The target was a BON domain-containing protein from the Terrabacteria group.

Target sequence: MYEIRLQGQLDQRWRDWFEGFTLAIESDGTTTLTGPVTDQAALHGLLRRIGDLGVTLISLNELHKEHKK

Starting antibody Fv, numbered sequentially along each chain: VH: EVKLEESGGGLVQPGGSMKLSCVASGFTFDYYIVNWVRQSPEKGLEWVAEIFRYGEIAVTYYAESVKGRFTISSDKSKRSVYLQMNNLRAEDTGIYFCSLKYGLYLYWGQGTLVTVSS VL: QAVVTQESALTTSPGETVTLTCRSSTGDVTDFGAANWVQEKPDHLFTGLIGGMLKRIPGVPARFSGSLIGDKAALTITGAQTDDEAIYFCALRDGDAYVFGGGTKLTVL

Here is the predicted structure of the unmutated complex.
Amino acid sequence: MYEIRLQGQLDQRWRDWFEGFTLAIESDGTTTLTGPVTDQAALHGLLRRIGDLGVTLISLNELHKEHKK
Amino acid sequence: EVKLEESGGGLVQPGGSMKLSCVASGFTFDYYIVNWVRQSPEKGLEWVAEIFRYGEIAVTYYAESVKGRFTISSDKSKRSVYLQMNNLRAEDTGIYFCSLKYGLYLYWGQGTLVTVSS
Amino acid sequence: QAVVTQESALTTSPGETVTLTCRSSTGDVTDFGAANWVQEKPDHLFTGLIGGMLKRIPGVPARFSGSLIGDKAALTITGAQTDDEAIYFCALRDGDAYVFGGGTKLTVL
């Protein structure tokens, strides 16, 4: 599972580009996408799609149980 | 201010090789897309190759007409993107532009002429 | 592979509103989410106008706007100026590729 934070709000017209992700519009005007990413190729495709839409990527985090090492 | 400058074009015979450079000044981002696009009277604008970068991730894509012959690469420390072109054909003749997309911004260089002729 | 179709030429007058269109042979309007509109002036001077999600690129004059109209992407110039005389290209994402249209030559008389 990955959490992705984007600058600004994502118009509904383009939300289908992120099928399988849950979208949340935050009070600060950013958008959070949460969803599955199966491998590195899928991750790279997602990042390229974000870039294609011209949306600024704020952060990308894997949602595992965080283990302090 | 981001500014792009292509270089490396010139006259080359069929079967030859050439390396194009695209240098970005004022560029400080580590999340961006760079494309090589060529223009010819016969085909208009034609996409050639893309490099997508996010941090240490670098992924490349090619038009079918150039796969196996062209290689796009980058050097982060020099803020440069390159297009190595091998086994050139007359159909590769054109003005080659690099374009940089980051966020809402889209920049184009001024182009470098490649002529493939005997 | 998609074929991208644009009007070959359009004529307008200063102060008029003109709309240029861009259609994909696949008919998939969602491919225009990554569409770009670029202006070419002599000699081979390219300037980006419209970028992702059909938004105007920062710094581009407000008279330029991008939209979807039916099954087409559209570039509208509201209040055309004589220096808007140029060739306008659109491009869309088709799989891993970008595909450009043939360009529209806009004459402003």

All structures and outcomes here were computed, and none was measured.

## Trial 1

Histidine in place of VH Ile57, with phenylalanine in place of VL Met53, reduced predicted binding. Ile57 had grazed target His44 and Leu47, while Met53 had rested against target Trp14, Leu53 and Val55. A rigid ring may have fitted that hydrophobic patch less well than flexible methionine, but the variant could not be placed reliably.

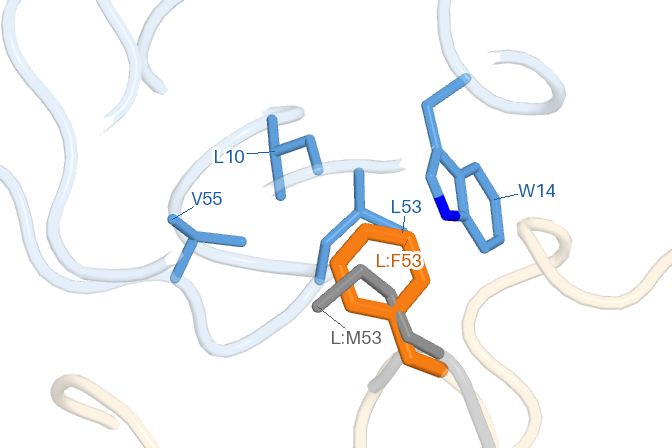
Phenylalanine in place of VL Met53, with the old side chain gray, the new one orange, and target Leu10, Trp14, Leu53 and Val55 blue. Here and below, any dashes link polar atoms that lie close in one sampled model; the text follows the consensus of the predictions, so the two can differ.

## Trial 2

The predicted effect of isoleucine in place of VH Tyr54 and glutamate in place of VL Asp96 was neutral. Isoleucine still met target Leu57 and Leu60, suggesting that an aromatic ring was dispensable. Glutamate kept the backbone hydrogen bond to target Arg48 but lost the salt bridge. The parent stayed.

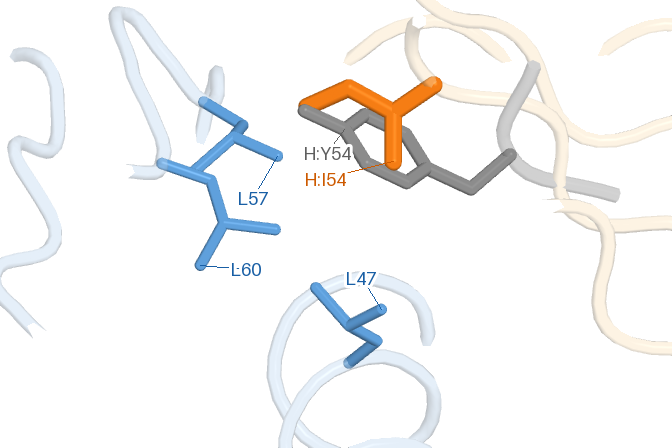
Isoleucine in place of VH Tyr54, with target Leu47, Leu57 and Leu60.

## Trial 3

This variant had arginine in place of VH Ile33 and tryptophan in place of VL Tyr98. Predicted verdict: impaired binder. Ile33 had lain against target Gly51, and Tyr98 had hydrogen-bonded to target Asp52. With no dependable model of the complex, neither mutation could be singled out.

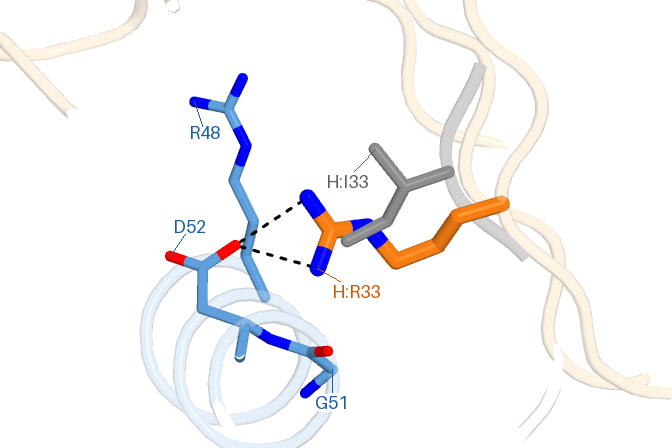
Arginine in place of VH Ile33, with target Arg48, Gly51 and Asp52.

## Trial 4

Tyrosine in place of VH Phe52, with methionine, leucine and asparagine in place of VL Arg93, Gly95 and Tyr98, sharply reduced predicted binding. Phe52 had contacted target Leu47, and Gly95 had skimmed target Arg48. The new arrangement was uncertain, but giving up both Arg93's salt bridge and Tyr98's hydrogen bond to target Asp52 was plausibly costly.

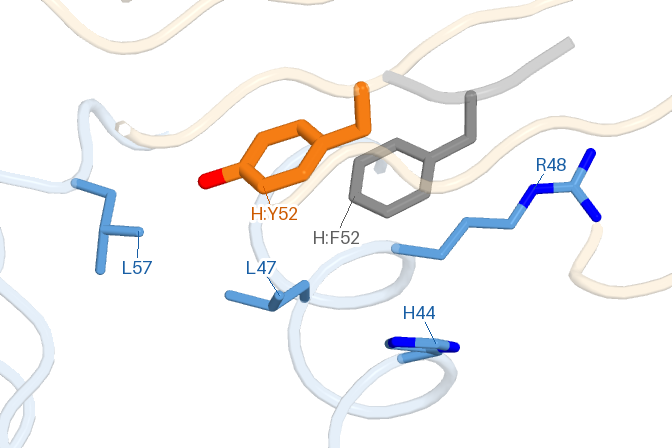
Tyrosine in place of VH Phe52, with target His44, Leu47, Arg48 and Leu57.

## Trial 5

The computed effect of proline in place of VH Tyr31 and serine in place of VL Gly52 was detrimental. Tyr31 had leaned on target Leu57, and Gly52 had sat near target Asp52, Leu53 and Gly54. Either mutation could have restricted its loop's backbone, though no trustworthy structure emerged.

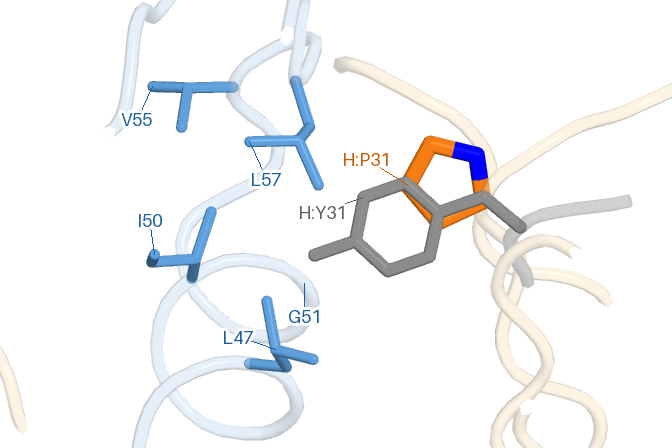
Proline in place of VH Tyr31, with target Leu47, Ile50, Gly51, Val55 and Leu57.

## Trial 6

This variant had methionine in place of VH Tyr54, and tyrosine, leucine and leucine in place of VL Phe32, Gly52 and Arg93. Predicted verdict: greatly impaired binder. Tyr54 had covered target Leu57 and Leu60, while Phe32 had only brushed target Trp14. The binding mode was unresolved, but Leu52 may have crowded the target, and Leu93 could not supply a salt bridge.

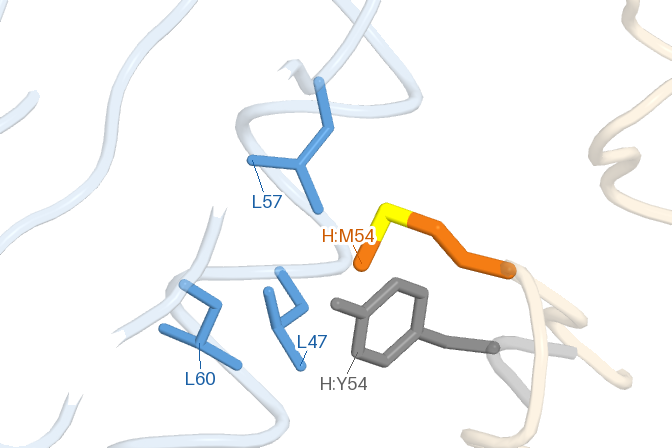
Methionine in place of VH Tyr54, with target Leu47, Leu57 and Leu60.

## Trial 7

Threonine in place of VH Ile57, with tryptophan in place of VL Gly52, greatly reduced predicted binding. Both original residues had touched the target only lightly. An indole may have been too large beside target Asp52 through Gly54, although the model was too uncertain to show this.

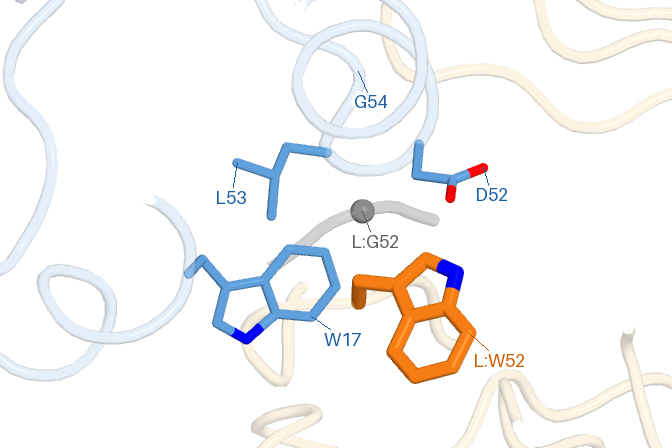
Tryptophan in place of VL Gly52, with target Trp17, Asp52, Leu53 and Gly54.

## Trial 8

The predicted effect of leucine in place of VH Phe52 and tryptophan in place of VL Tyr98 was favorable. Leucine kept the contact with target Leu47 and added target Arg48, while VH Tyr31 gained contacts with target Leu47 and Gly51. Closer packing along this helix may have outweighed losing Tyr98's hydrogen bond to target Asp52. This variant became the parent.

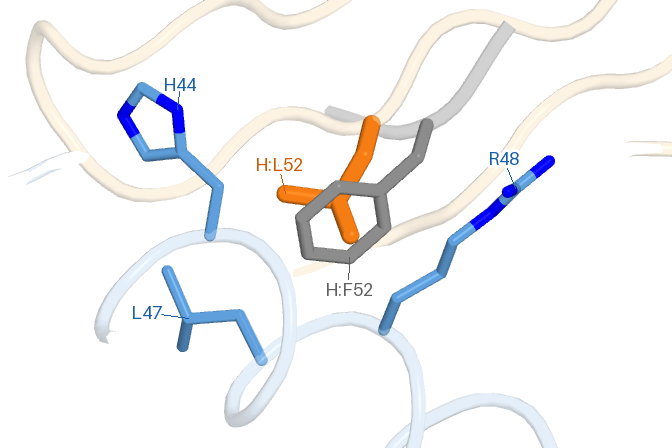
Leucine in place of VH Phe52, with target His44, Leu47 and Arg48.

## Trial 9

This variant had glycine and aspartate in place of VH Leu52 and Leu104, and glutamate and tyrosine in place of VL Gly52 and Asp96. Predicted verdict: greatly impaired binder. It gave up Leu52's packing and Asp96's salt bridge to target Arg48. Charge repulsion near target Asp52 was also possible, but no reliable geometry was obtained.

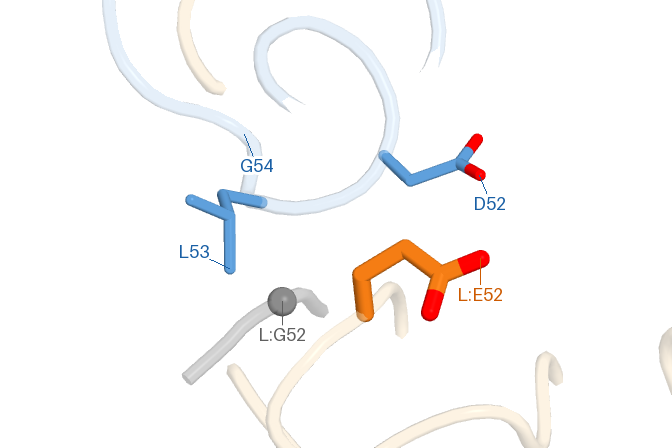
Glutamate in place of VL Gly52, with target Asp52, Leu53 and Gly54.

## Trial 10

Leucine, lysine and alanine in place of VH Tyr31, Ile33 and Leu104, with glutamine in place of VL Gly33, did essentially nothing to predicted binding. Leu31 still met target Leu47, Ile50 and Leu57 but lost tyrosine's hydrogen bonds to the target backbone. Lys33 formed a salt bridge with target Asp52, Ala104 kept the backbone hydrogen bond with target Gly54, and Gln33 made no lasting contact. Gains and losses may have cancelled, and the parent stayed.

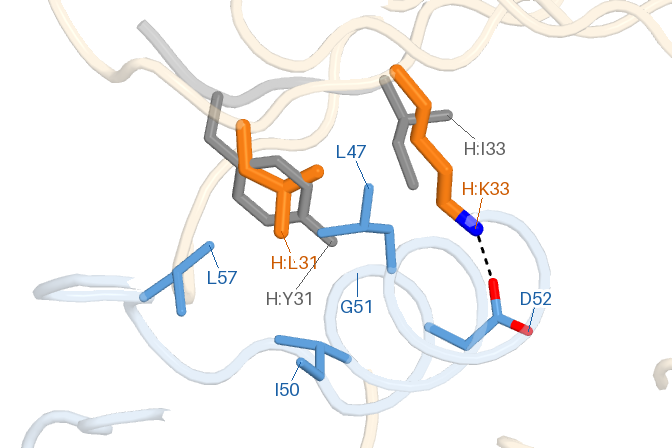
Leucine and lysine in place of VH Tyr31 and Ile33, with target Leu47, Ile50, Gly51, Asp52 and Leu57.

## Trial 11

The modelled effect of phenylalanine and isoleucine in place of VH Leu52 and Tyr102, with aspartate and tryptophan in place of VL Arg93 and Asp96, was strongly detrimental. Tyr102 had merely grazed target Thr56. The complex was poorly defined, but the VL mutations removed salt-bridge partners of target Asp52 and Arg48, a likelier cost.

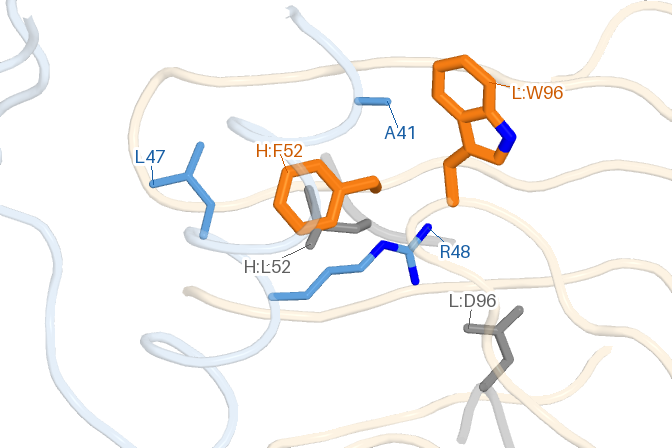
Phenylalanine in place of VH Leu52 and tryptophan in place of VL Asp96, with target Ala41, Leu47 and Arg48.

## Trial 12

This variant had valine in place of VH Glu50 and methionine in place of VH Tyr54. Predicted verdict: greatly impaired binder. No firm placement was found. Since isoleucine had been tolerated at VH position 54, suspicion fell more on losing Glu50's salt bridge to target Arg48.

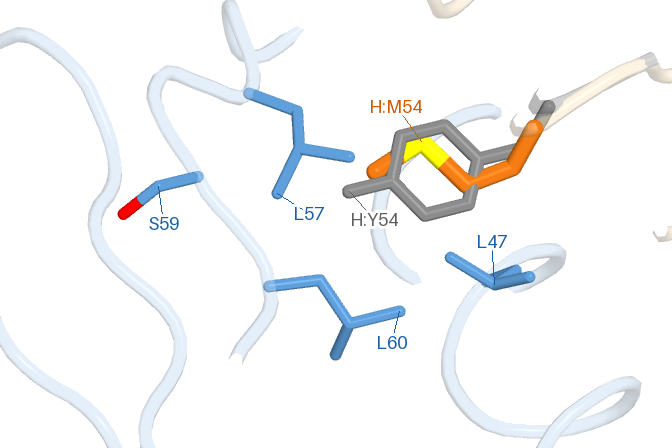
Methionine in place of VH Tyr54, with target Leu47, Leu57, Ser59 and Leu60.

## Trial 13

Leucine in place of VH Tyr31, with glycine in place of VL Phe32, improved predicted binding. Leu31 again settled against target Leu47, Ile50 and Leu57 without tyrosine's hydrogen bonds, and VH Lys101 gained packing against target Asp52. Neither residue at VL position 32 held a steady contact, so the contacts did not clearly explain the gain. Both mutations entered the parent.

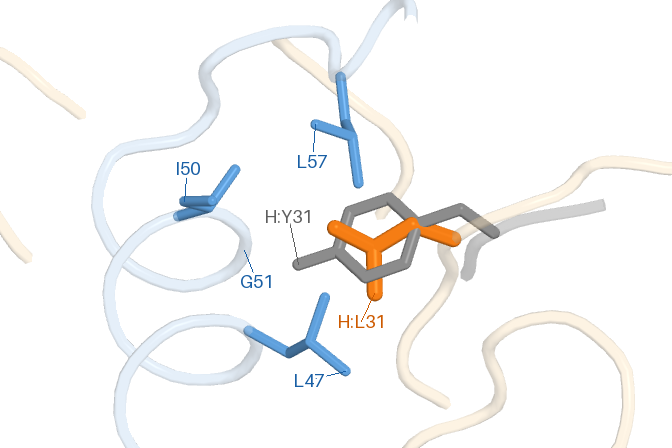
Leucine in place of VH Tyr31, with target Leu47, Ile50, Gly51 and Leu57.

## Trial 14

The predicted effect of serine in place of VH Ile33, with serine, isoleucine and glutamine in place of VL Gly52, Leu54 and Trp98, was detrimental. Ser52 hydrogen-bonded to the backbone of target Asp52 through Gly54. However, Ser33 lost target Gly51, Ile54 lost target Trp14, and Gln98 made no steady contact. The new hydrogen bonds apparently did not repay the lost packing.

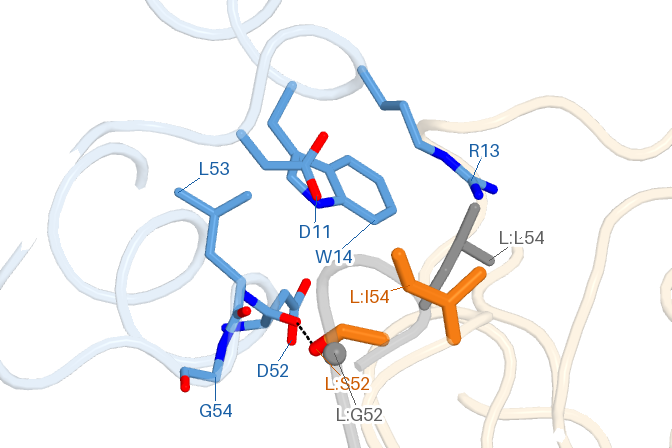
Serine and isoleucine in place of VL Gly52 and Leu54, with target Asp11, Arg13, Trp14, Asp52, Leu53 and Gly54.

## Trial 15

This variant had threonine in place of VH Leu104 and histidine in place of VL Gly33. Predicted verdict: equivalent binder. Thr104 lost the backbone hydrogen bond with target Gly54, and His33 lost glycine's light contacts. A new salt bridge from VL Asp31 to target Arg13 may have compensated. The parent stayed.

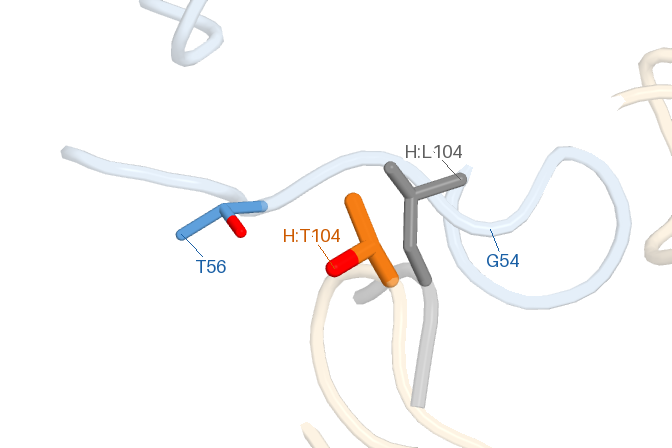
Threonine in place of VH Leu104, with target Gly54 and Thr56.

## Trial 16

Leucine and tyrosine in place of VL Gly51 and Arg93 sharply reduced predicted binding. Leu51, in the framework, reached target Gly54, and VH Leu104 lost its hydrogen bond there. Tyr93 hydrogen-bonded to target Arg48 but gave up the salt bridge to target Asp52. VH Lys101 took over that pairing, apparently without making up the losses.

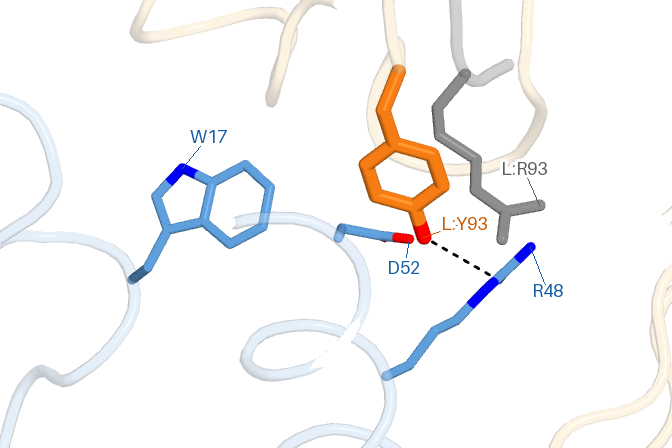
Tyrosine in place of VL Arg93, with target Trp17, Arg48 and Asp52.

## Trial 17

The computed effect of alanine, arginine, alanine and serine in place of VH Phe29, Ile33, Leu104 and Leu106 was favorable. Arg33 kept the packing against target Gly51 and added a hydrogen bond to its backbone. Ala104 preserved the bond with target Gly54, while positions 29 and 106 had no steady contact before or after. Arg33 was a plausible contributor, though it was not isolated and had been in the weaker trial 3 variant. All four mutations entered the parent.

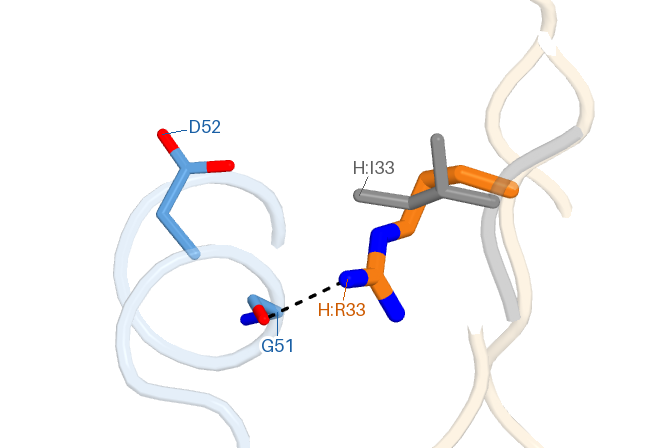
Arginine in place of VH Ile33, with target Gly51 and Asp52.

## Trial 18

This variant had serine in place of VH Ala104 and glutamine in place of VL Arg93. Predicted verdict: impaired binder. Ser104 kept the backbone bond with target Gly54. Gln93 offered target Asp52 only a hydrogen bond, and VH Glu50 now lay near that like charge, suggesting that arginine had balanced an acidic pocket.

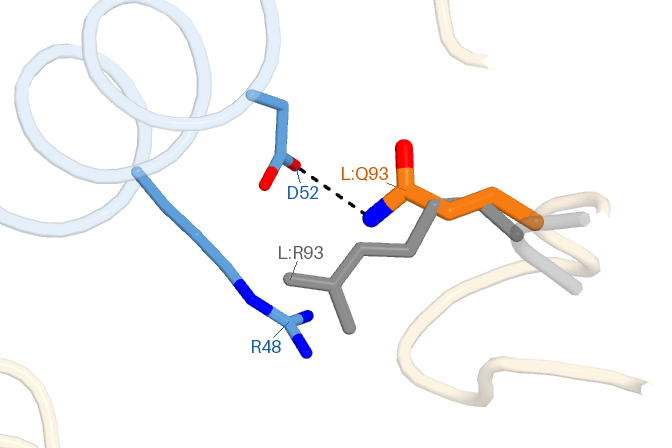
Glutamine in place of VL Arg93, with target Arg48 and Asp52.

## What the predictions favored

The best design came from trial 17 and included the mutations from trials 8 and 13. It was predicted to bind far better than the start, with a confidently modelled interface.

Final sequence: VH: EVKLEESGGGLVQPGGSMKLSCVASGFTADLYRVNWVRQSPEKGLEWVAEILRYGEIAVTYYAESVKGRFTISSDKSKRSVYLQMNNLRAEDTGIYFCSLKYGAYSYWGQGTLVTVSS VL: QAVVTQESALTTSPGETVTLTCRSSTGDVTDGGAANWVQEKPDHLFTGLIGGMLKRIPGVPARFSGSLIGDKAALTITGAQTDDEAIYFCALRDGDAWVFGGGTKLTVL

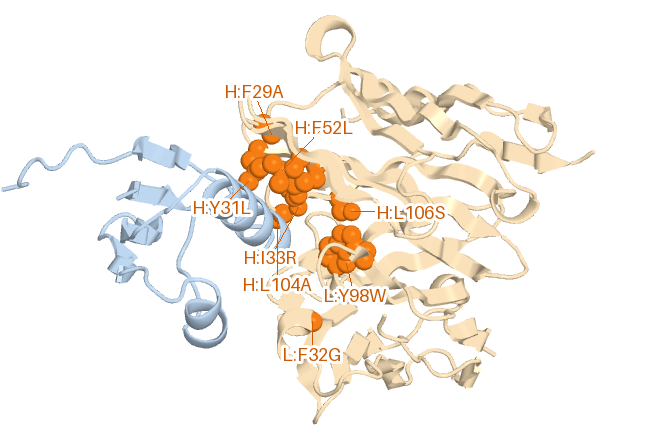
The final complex, with the target pale blue, the binder pale orange, and side chains differing from the start as orange spheres.

The predictions favored complementary charges along the target's helix: acidic VH Glu50 and VL Asp96 for target Arg48, and basic VL Arg93 for target Asp52. Hydrophobic side chains flanked these pairs. VH Leu31, Leu52, Tyr54 and Ile57 covered target Leu47, Ile50, Leu57 and Leu60, while VL Ala34, Met53 and Leu54 covered target Trp14, Trp17, Leu53 and Val55. VH Arg33 and Ala104 hydrogen-bonded to the backbone of target Gly51 and Gly54, with no large side chain needed at 104.

The predictions disfavored replacing VL Arg93, removing the acids facing target Arg48, or adding side chains at VL Gly51 and Gly52. Every such variant fared worse, although each also carried other mutations.